Designing a nanobody against acyl carrier protein

The target was acyl carrier protein from Enterobacteriaceae: MVNREIVMDYILSCLQDLVENGVEIKPDSDLVNDLGLESIKVIDLLMMLEDRFDISIPINILLDVKTPAQLMETLLPWLENK

The starting nanobody, numbered sequentially along its chain, was: QVQLQESGGGLVQAGGSLTLSCAVSGLTFSRYPPGWFRQAPGKEREFVAAIGVVLLTAYYTDSVKGRFTISRDNAKNTVFLQMNSLKPEDTAVYYCAAGDIGDILDVDDPDEYDYWGQGTQVTVSS

Structure prediction before any mutation:
Amino acid sequence: MVNREIVMDYILSCLQDLVENGVEIKPDSDLVNDLGLESIKVIDLLMMLEDRFDISIPINILLDVKTPAQLMETLLPWLENK
Amino acid sequence: QVQLQESGGGLVQAGGSLTLSCAVSGLTFSRYPPGWFRQAPGKEREFVAAIGVVLLTAYYTDSVKGRFTISRDNAKNTVFLQMNSLKPEDTAVYYCAAGDIGDILDVDDPDEYDYWGQGTQVTVSS
């Protein structure tokens, strides 16, 4: 059974590779405004997740995702259906 | 190259306490969630506890909740299992395990953990 918290933990781990050192990363941090990610880095994050979980998520579903928590909630149905 | 080494096992009376340690080398510790499993003679290996890497969320099997506490020290690359109020039913070989954060979706599943220690014996006498 997929643990919601471990999925969140993975997302946050991916963000540690993309965000500048010393920036605090929280589930409610805004990917752009708080974490400083440019759109190309957000795309990199999504590609890492799709590749890791072997899923293909329509990009339009992801357009309104602004935080790691929103990203986790969007991913869970796809992970649970694998 | 990758090594997980458990320590802290031994013989203890029921109601007693032990602290298990697992020293991890050869991995980027902040990216590999550790867990503890145990195996009693004639039984399958079962999940005991696990801890995340960023949020540090702790997970426990029902039978140890309130008695066991998992924790980690990233500076020492060590994970701990504090075991209190021990019962004879806790007698087992305890294994430390670690898996890639991206490989683990279910912390209870031993097949999702890539690396395992050699085990440390815990024996609880009545």

All structures and effects on binding described here were computed, not measured.

1. The first mutant carried T57P in the binder's CDR2, where threonine had rested against target E5. It came out far behind in the prediction, and the starting sequence remained the working design. No reliable binding pose emerged. Proline restricts the backbone and lacks an amide hydrogen, so it may have distorted this stretch of CDR2.

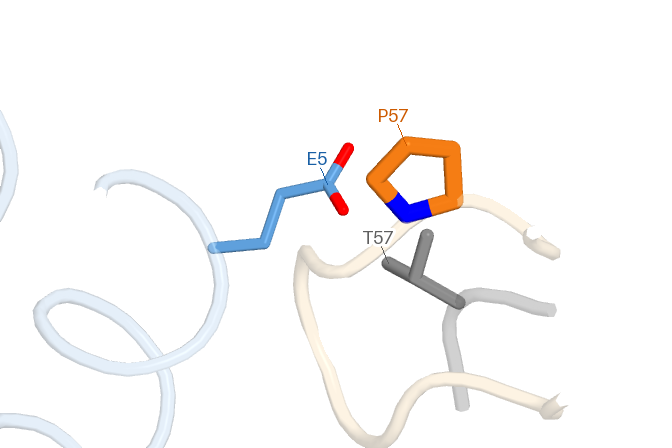
T57P beside target E5, with the old side chain in gray, the new one in orange and target residues in blue. Only one of the repeated predictions is pictured each time, with dashes for its possible hydrogen bonds; a bond that most other predictions lack is treated as absent in the text.

2. P33I changed a CDR1 proline that had no consistent contact with the target. The modelled interaction got stronger, and this mutant became the working design. Isoleucine only grazed target I6, but contacts shifted elsewhere. Binder L55 now packed against target D9, while binder I104 gained a backbone hydrogen bond to target R52 and binder L105 leaned on that arginine. Binder V54 lost its packing on target D9, and binder Y59 lost its contacts with target N3 and I6. The benefit was probably indirect, through a resettling of the loops.

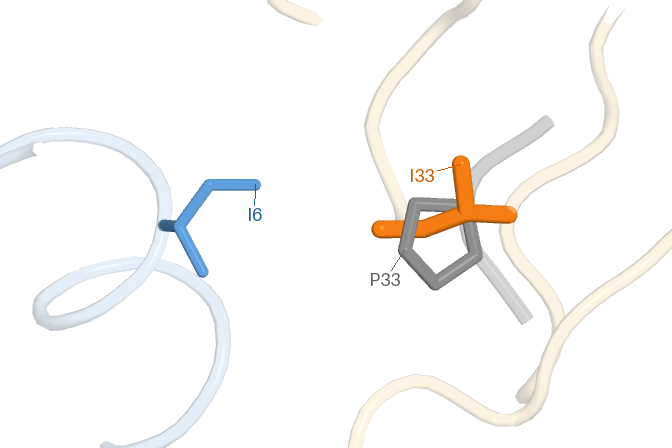
P33I shown with target I6.

3. T57E altered the CDR2 threonine, which by now only brushed target E5. This mutant fell behind in the prediction and was dropped. The glutamate pressed against E5, bringing like charges together, and binder L55 lost its packing on target D9. Repulsion was the likely cost, separate from the backbone constraint suggested for proline.

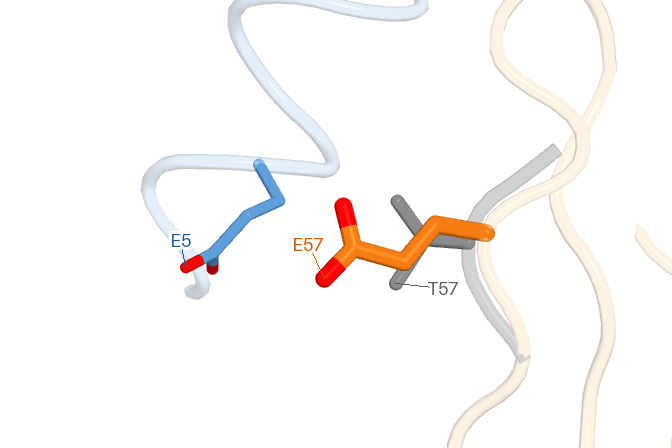
T57E shown with target E5.

4. G102S added a small side chain to a CDR3 glycine whose backbone hydrogen-bonded to target R52. The prediction hardly moved, so glycine stayed. Serine preserved the bond, although binder L105 no longer packed against R52. A bond made by the main chain can survive a change of side chain, as it apparently did here.

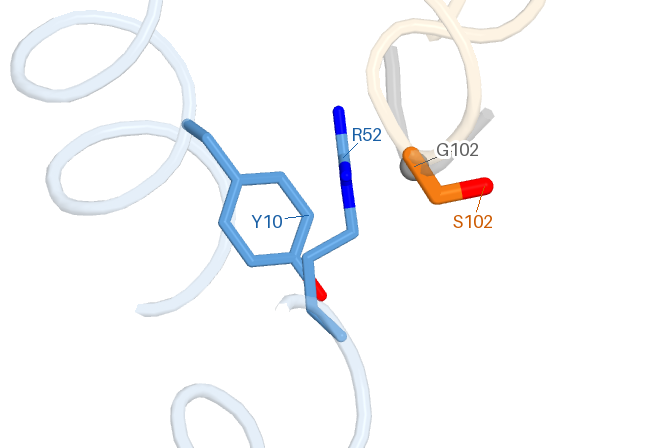
G102S shown with target Y10 and R52.

5. R31H replaced the CDR1 arginine that formed a salt bridge with target D17. The modelled interaction was about as strong as before, and the change was not kept. Histidine made a hydrogen bond to D17 instead, suggesting that a polar partner could serve this aspartate without a full positive charge.

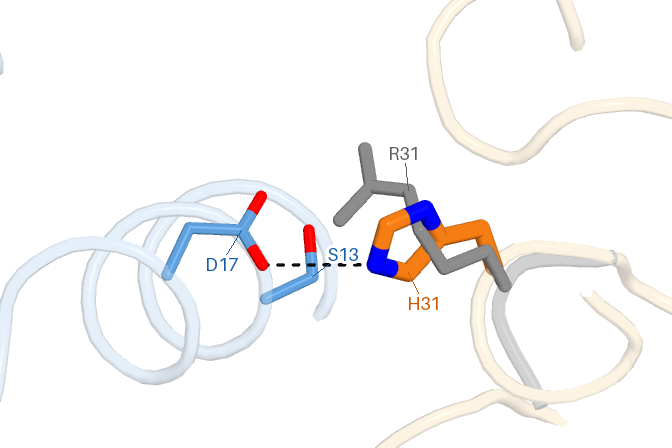
R31H shown with target S13 and D17.

6. L55Y changed a CDR2 leucine that packed against target M8, D9 and L12 and hydrogen-bonded to D9 through its backbone. The modelled interaction got much weaker, and leucine was retained. The mutant could not be placed on the target with confidence. Tyrosine's rigid, hydroxyl-tipped ring may have been too large or too polar for this largely hydrophobic patch.

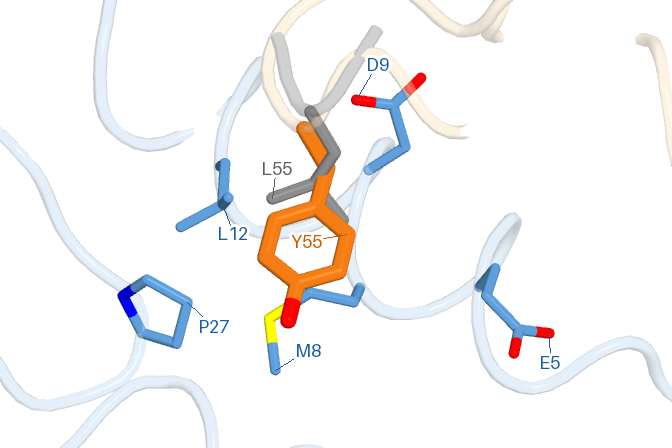
L55Y shown with target E5, M8, D9, L12 and P27.

7. I101M exchanged a CDR3 isoleucine lying against target D9 and Y10. It came out level in the prediction, leaving the working design unchanged. Methionine kept those contacts, reached target S13 and made a backbone hydrogen bond to target R52. Binder V54 regained packing on target D9, while binder L55 and L105 lost theirs on D9 and R52, respectively. The flexible hydrophobic chain seemed to fit, with gains and losses roughly cancelling.

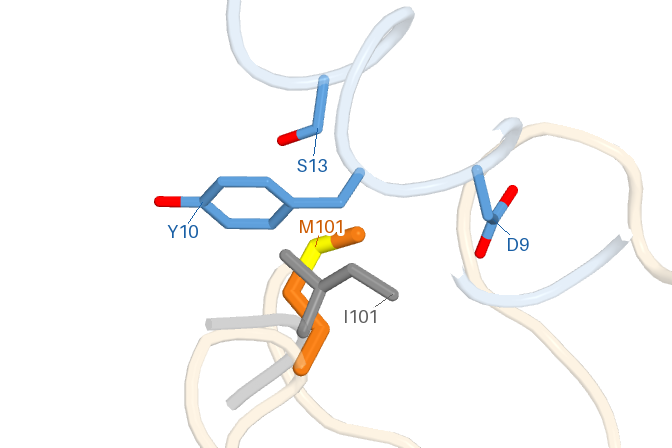
I101M shown with target D9, Y10 and S13.

8. G52D placed aspartate at a CDR2 glycine of the binder that lay just within reach of target D9. The prediction put this mutant far behind, and it was discarded. It had no dependable pose. The change added both bulk and negative charge beside an acidic residue, and either could have been responsible.

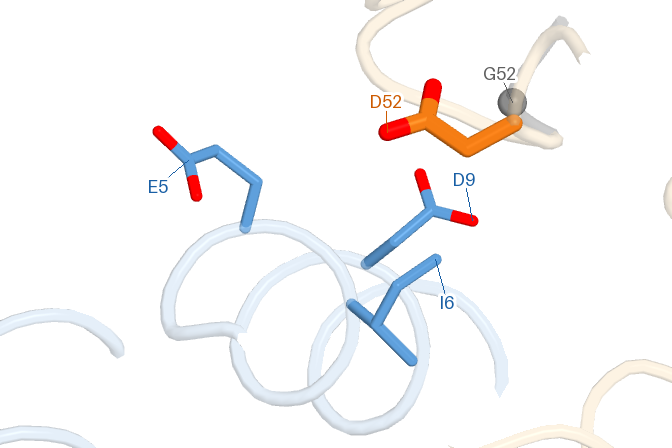
G52D shown with target E5, I6 and D9.

9. L105D changed the CDR3 leucine that packed against target R52. The mutant came out ahead in the prediction and became the working design, now carrying P33I and L105D. Aspartate formed a salt bridge with R52. Pairing with the arginine's charge was probably worth more than resting a hydrophobic group against it.

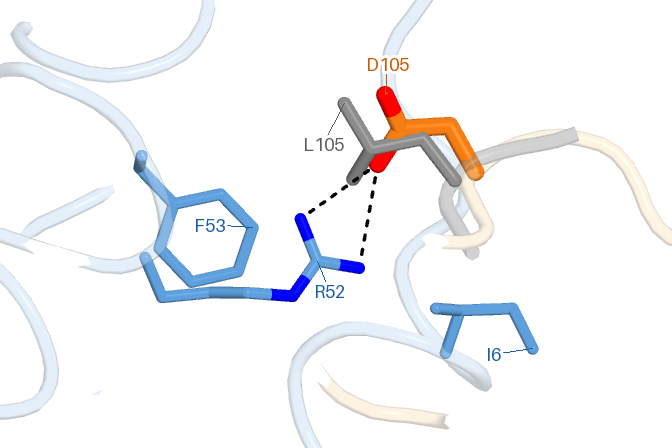
L105D shown with target I6, R52 and F53.

10. I104Y replaced a CDR3 isoleucine whose backbone hydrogen-bonded to target R52. The modelled interaction weakened sharply, so isoleucine stayed. Tyrosine kept the bond and added packing against target I6, so the contacts did not explain the loss.

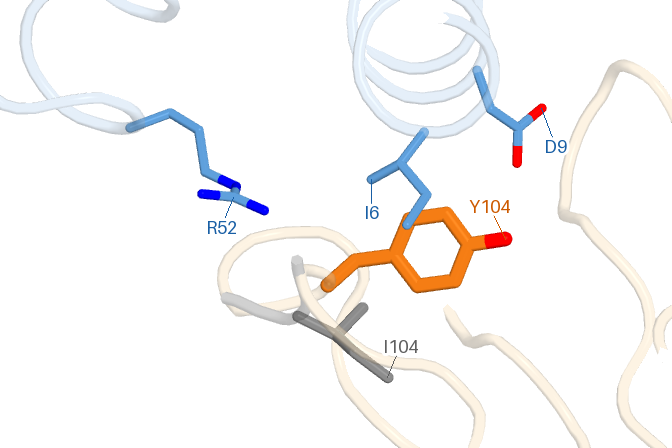
I104Y shown with target I6, D9 and R52.

11. I101Y changed the CDR3 isoleucine that now packed against target I6 and Y10, with a backbone hydrogen bond to target R52. This mutant landed far behind in the prediction and was set aside. No convincing pose was found. Since methionine had been tolerated, the site seemed to accept branched or flexible hydrophobic chains but not this bulky aromatic ring.

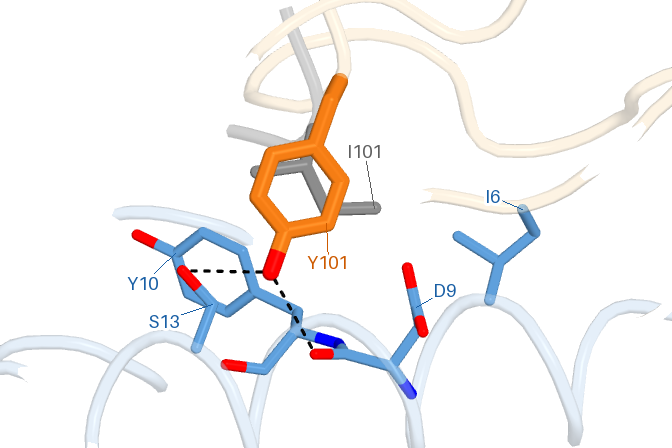
I101Y shown with target I6, D9, Y10 and S13.

12. I104S put serine in place of the CDR3 isoleucine bonded through its backbone to target R52. The modelled interaction became much weaker, and the change was rejected. Serine lost that bond and only skimmed target I6. Binder G102 and D105 lost their links to R52, and binder I101 left target Y10. New salt bridges, from binder D100 to R52 and binder D103 to target K82, did not compensate. With both a larger and a smaller replacement faring badly, isoleucine's shape may have been supporting the CDR3 conformation.

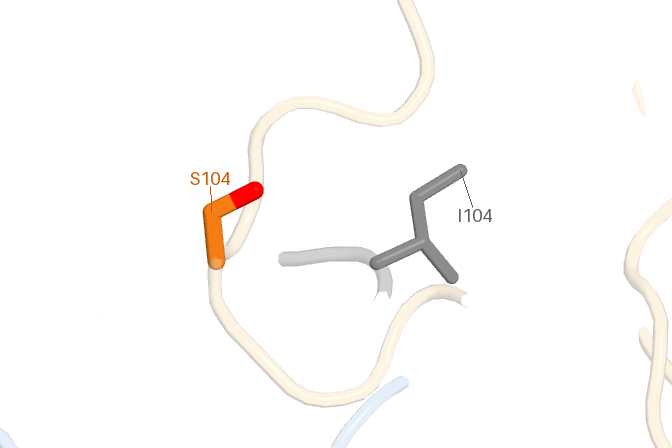
I104S with the old binder overlaid on the mutant's pose and no target residue near enough to draw.

13. R31K changed the CDR1 arginine, which hydrogen-bonded to target S13 and formed a salt bridge with target D17. The prediction placed the mutant ahead, and R31K joined P33I and L105D in the working design. Lysine kept both interactions and also hydrogen-bonded to the backbone of S13. Histidine had only matched arginine, so the advantage probably came from how lysine's compact charged tip fitted between these partners.

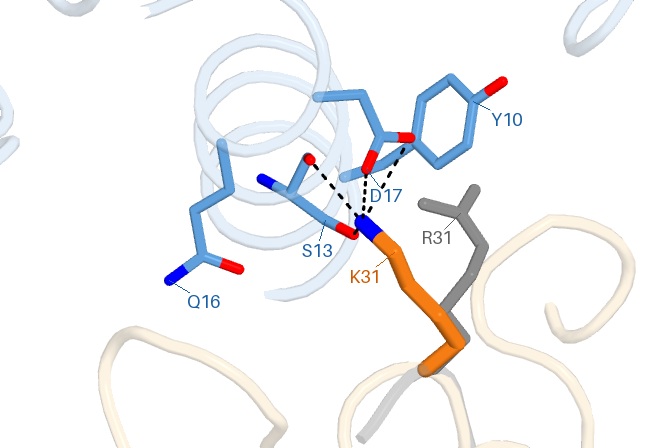
R31K shown with target Y10, S13, Q16 and D17.

14. S30N altered a CDR1 serine that had no lasting contact with the target. The modelled interaction was essentially unchanged, and serine was kept. Asparagine found no steady partner either, which probably explained the lack of effect.

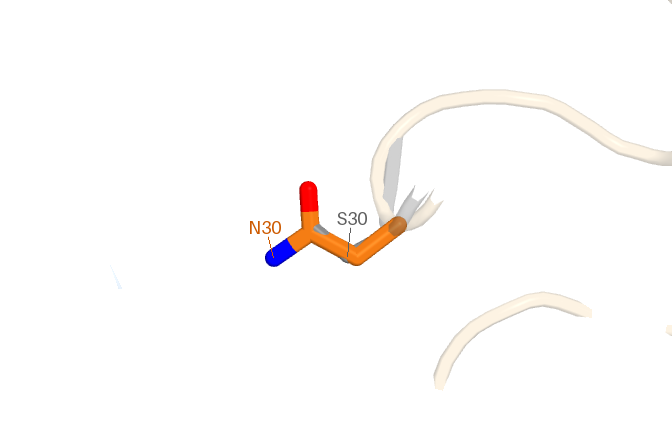
S30N with no target residue near enough to draw.

15. D105T replaced the CDR3 aspartate that formed a salt bridge with target R52. The modelled interaction got weaker, so aspartate remained. Threonine made only glancing contact with target N3, I6 and R52, and binder I101 lost its packing on I6. Neutral leucine and threonine had now both trailed aspartate, supporting the inference that negative charge mattered here.

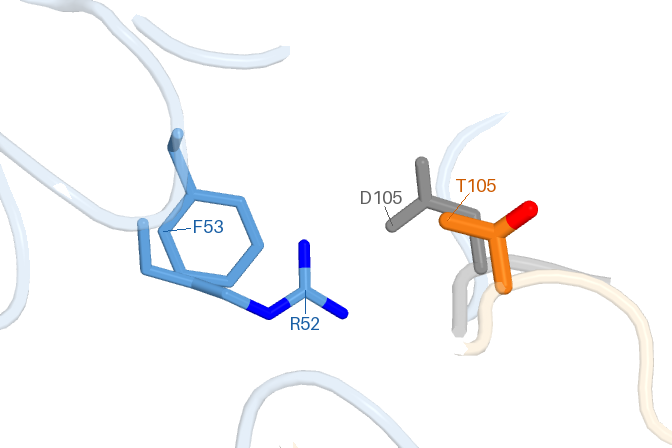
D105T shown with target R52 and F53.

16. G102R introduced arginine at the CDR3 glycine whose backbone bonded to target R52. It came out neither ahead nor behind in the prediction and was not adopted. The bond persisted and arginine packed against target Y10, while binder I101 lost its packing on target I6. As with serine, the backbone seemed to matter more than the side chain.

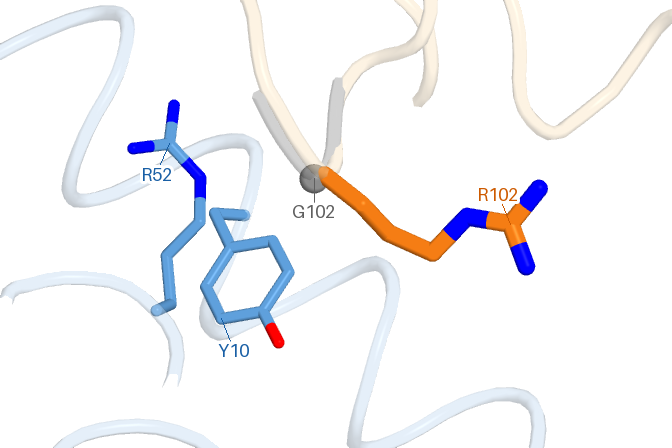
G102R shown with target Y10 and R52.

17. D103S changed a CDR3 aspartate that had bridged to target R52 in the starting design but now scarcely reached it. The modelled interaction held steady, and the working design stood. Serine was just as marginal a contact. With binder D105 pairing with R52, the charge at position 103 was apparently dispensable.

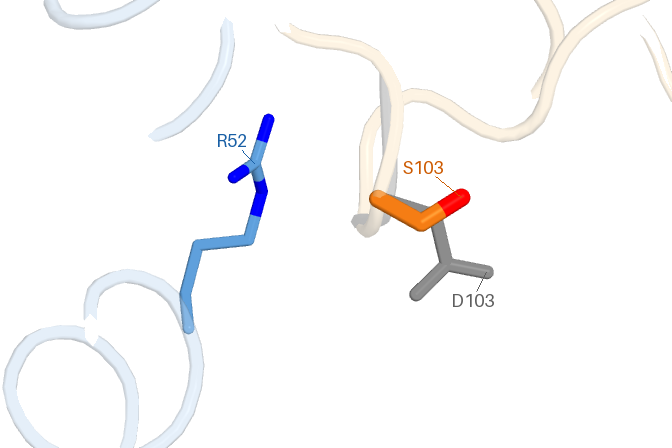
D103S shown with target R52.

The best design combined P33I, L105D and R31K. It came out far ahead of the starting nanobody in the prediction, with a confidently modelled interface.

Its sequence was: QVQLQESGGGLVQAGGSLTLSCAVSGLTFSKYIPGWFRQAPGKEREFVAAIGVVLLTAYYTDSVKGRFTISRDNAKNTVFLQMNSLKPEDTAVYYCAAGDIGDIDDVDDPDEYDYWGQGTQVTVSS

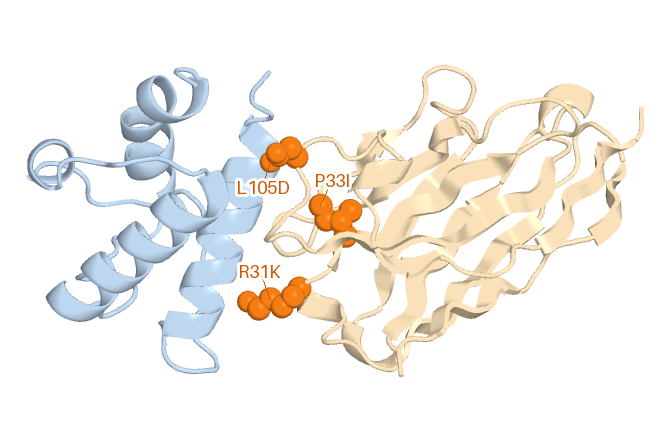
The whole final complex, with the target in pale blue, the binder in pale orange and the side chains that differ from the start as orange spheres.

The predictions favored a binder that covered the target's helical face from I6 to D17 and also engaged target R52. In CDR2, the backbones of binder V53, V54 and L55 hydrogen-bonded to target D9. Aliphatic side chains supplied the packing, with binder V54 on target L12 and S13, and binder L55 on target M8, D9, L12 and P27. In CDR3, binder I101 covered target I6 and Y10, with methionine an acceptable substitute, and binder V107 also rested on I6. The backbones of binder I101, G102 and I104 held target R52.

Around these contacts, the predictions favored complementary charges: lysine at binder position 31 for target S13 and D17, and aspartate at binder position 105 for target R52. They also preferred isoleucine at binder positions 33 and 104, probably for loop shape, while positions 30, 102 and 103 tolerated the changes tried. They disfavored acidic residues at binder positions 52 and 57, near target D9 and E5, as well as proline at 57, tyrosine at 55, 101 or 104, serine at 104, and loss of the negative charge at 105.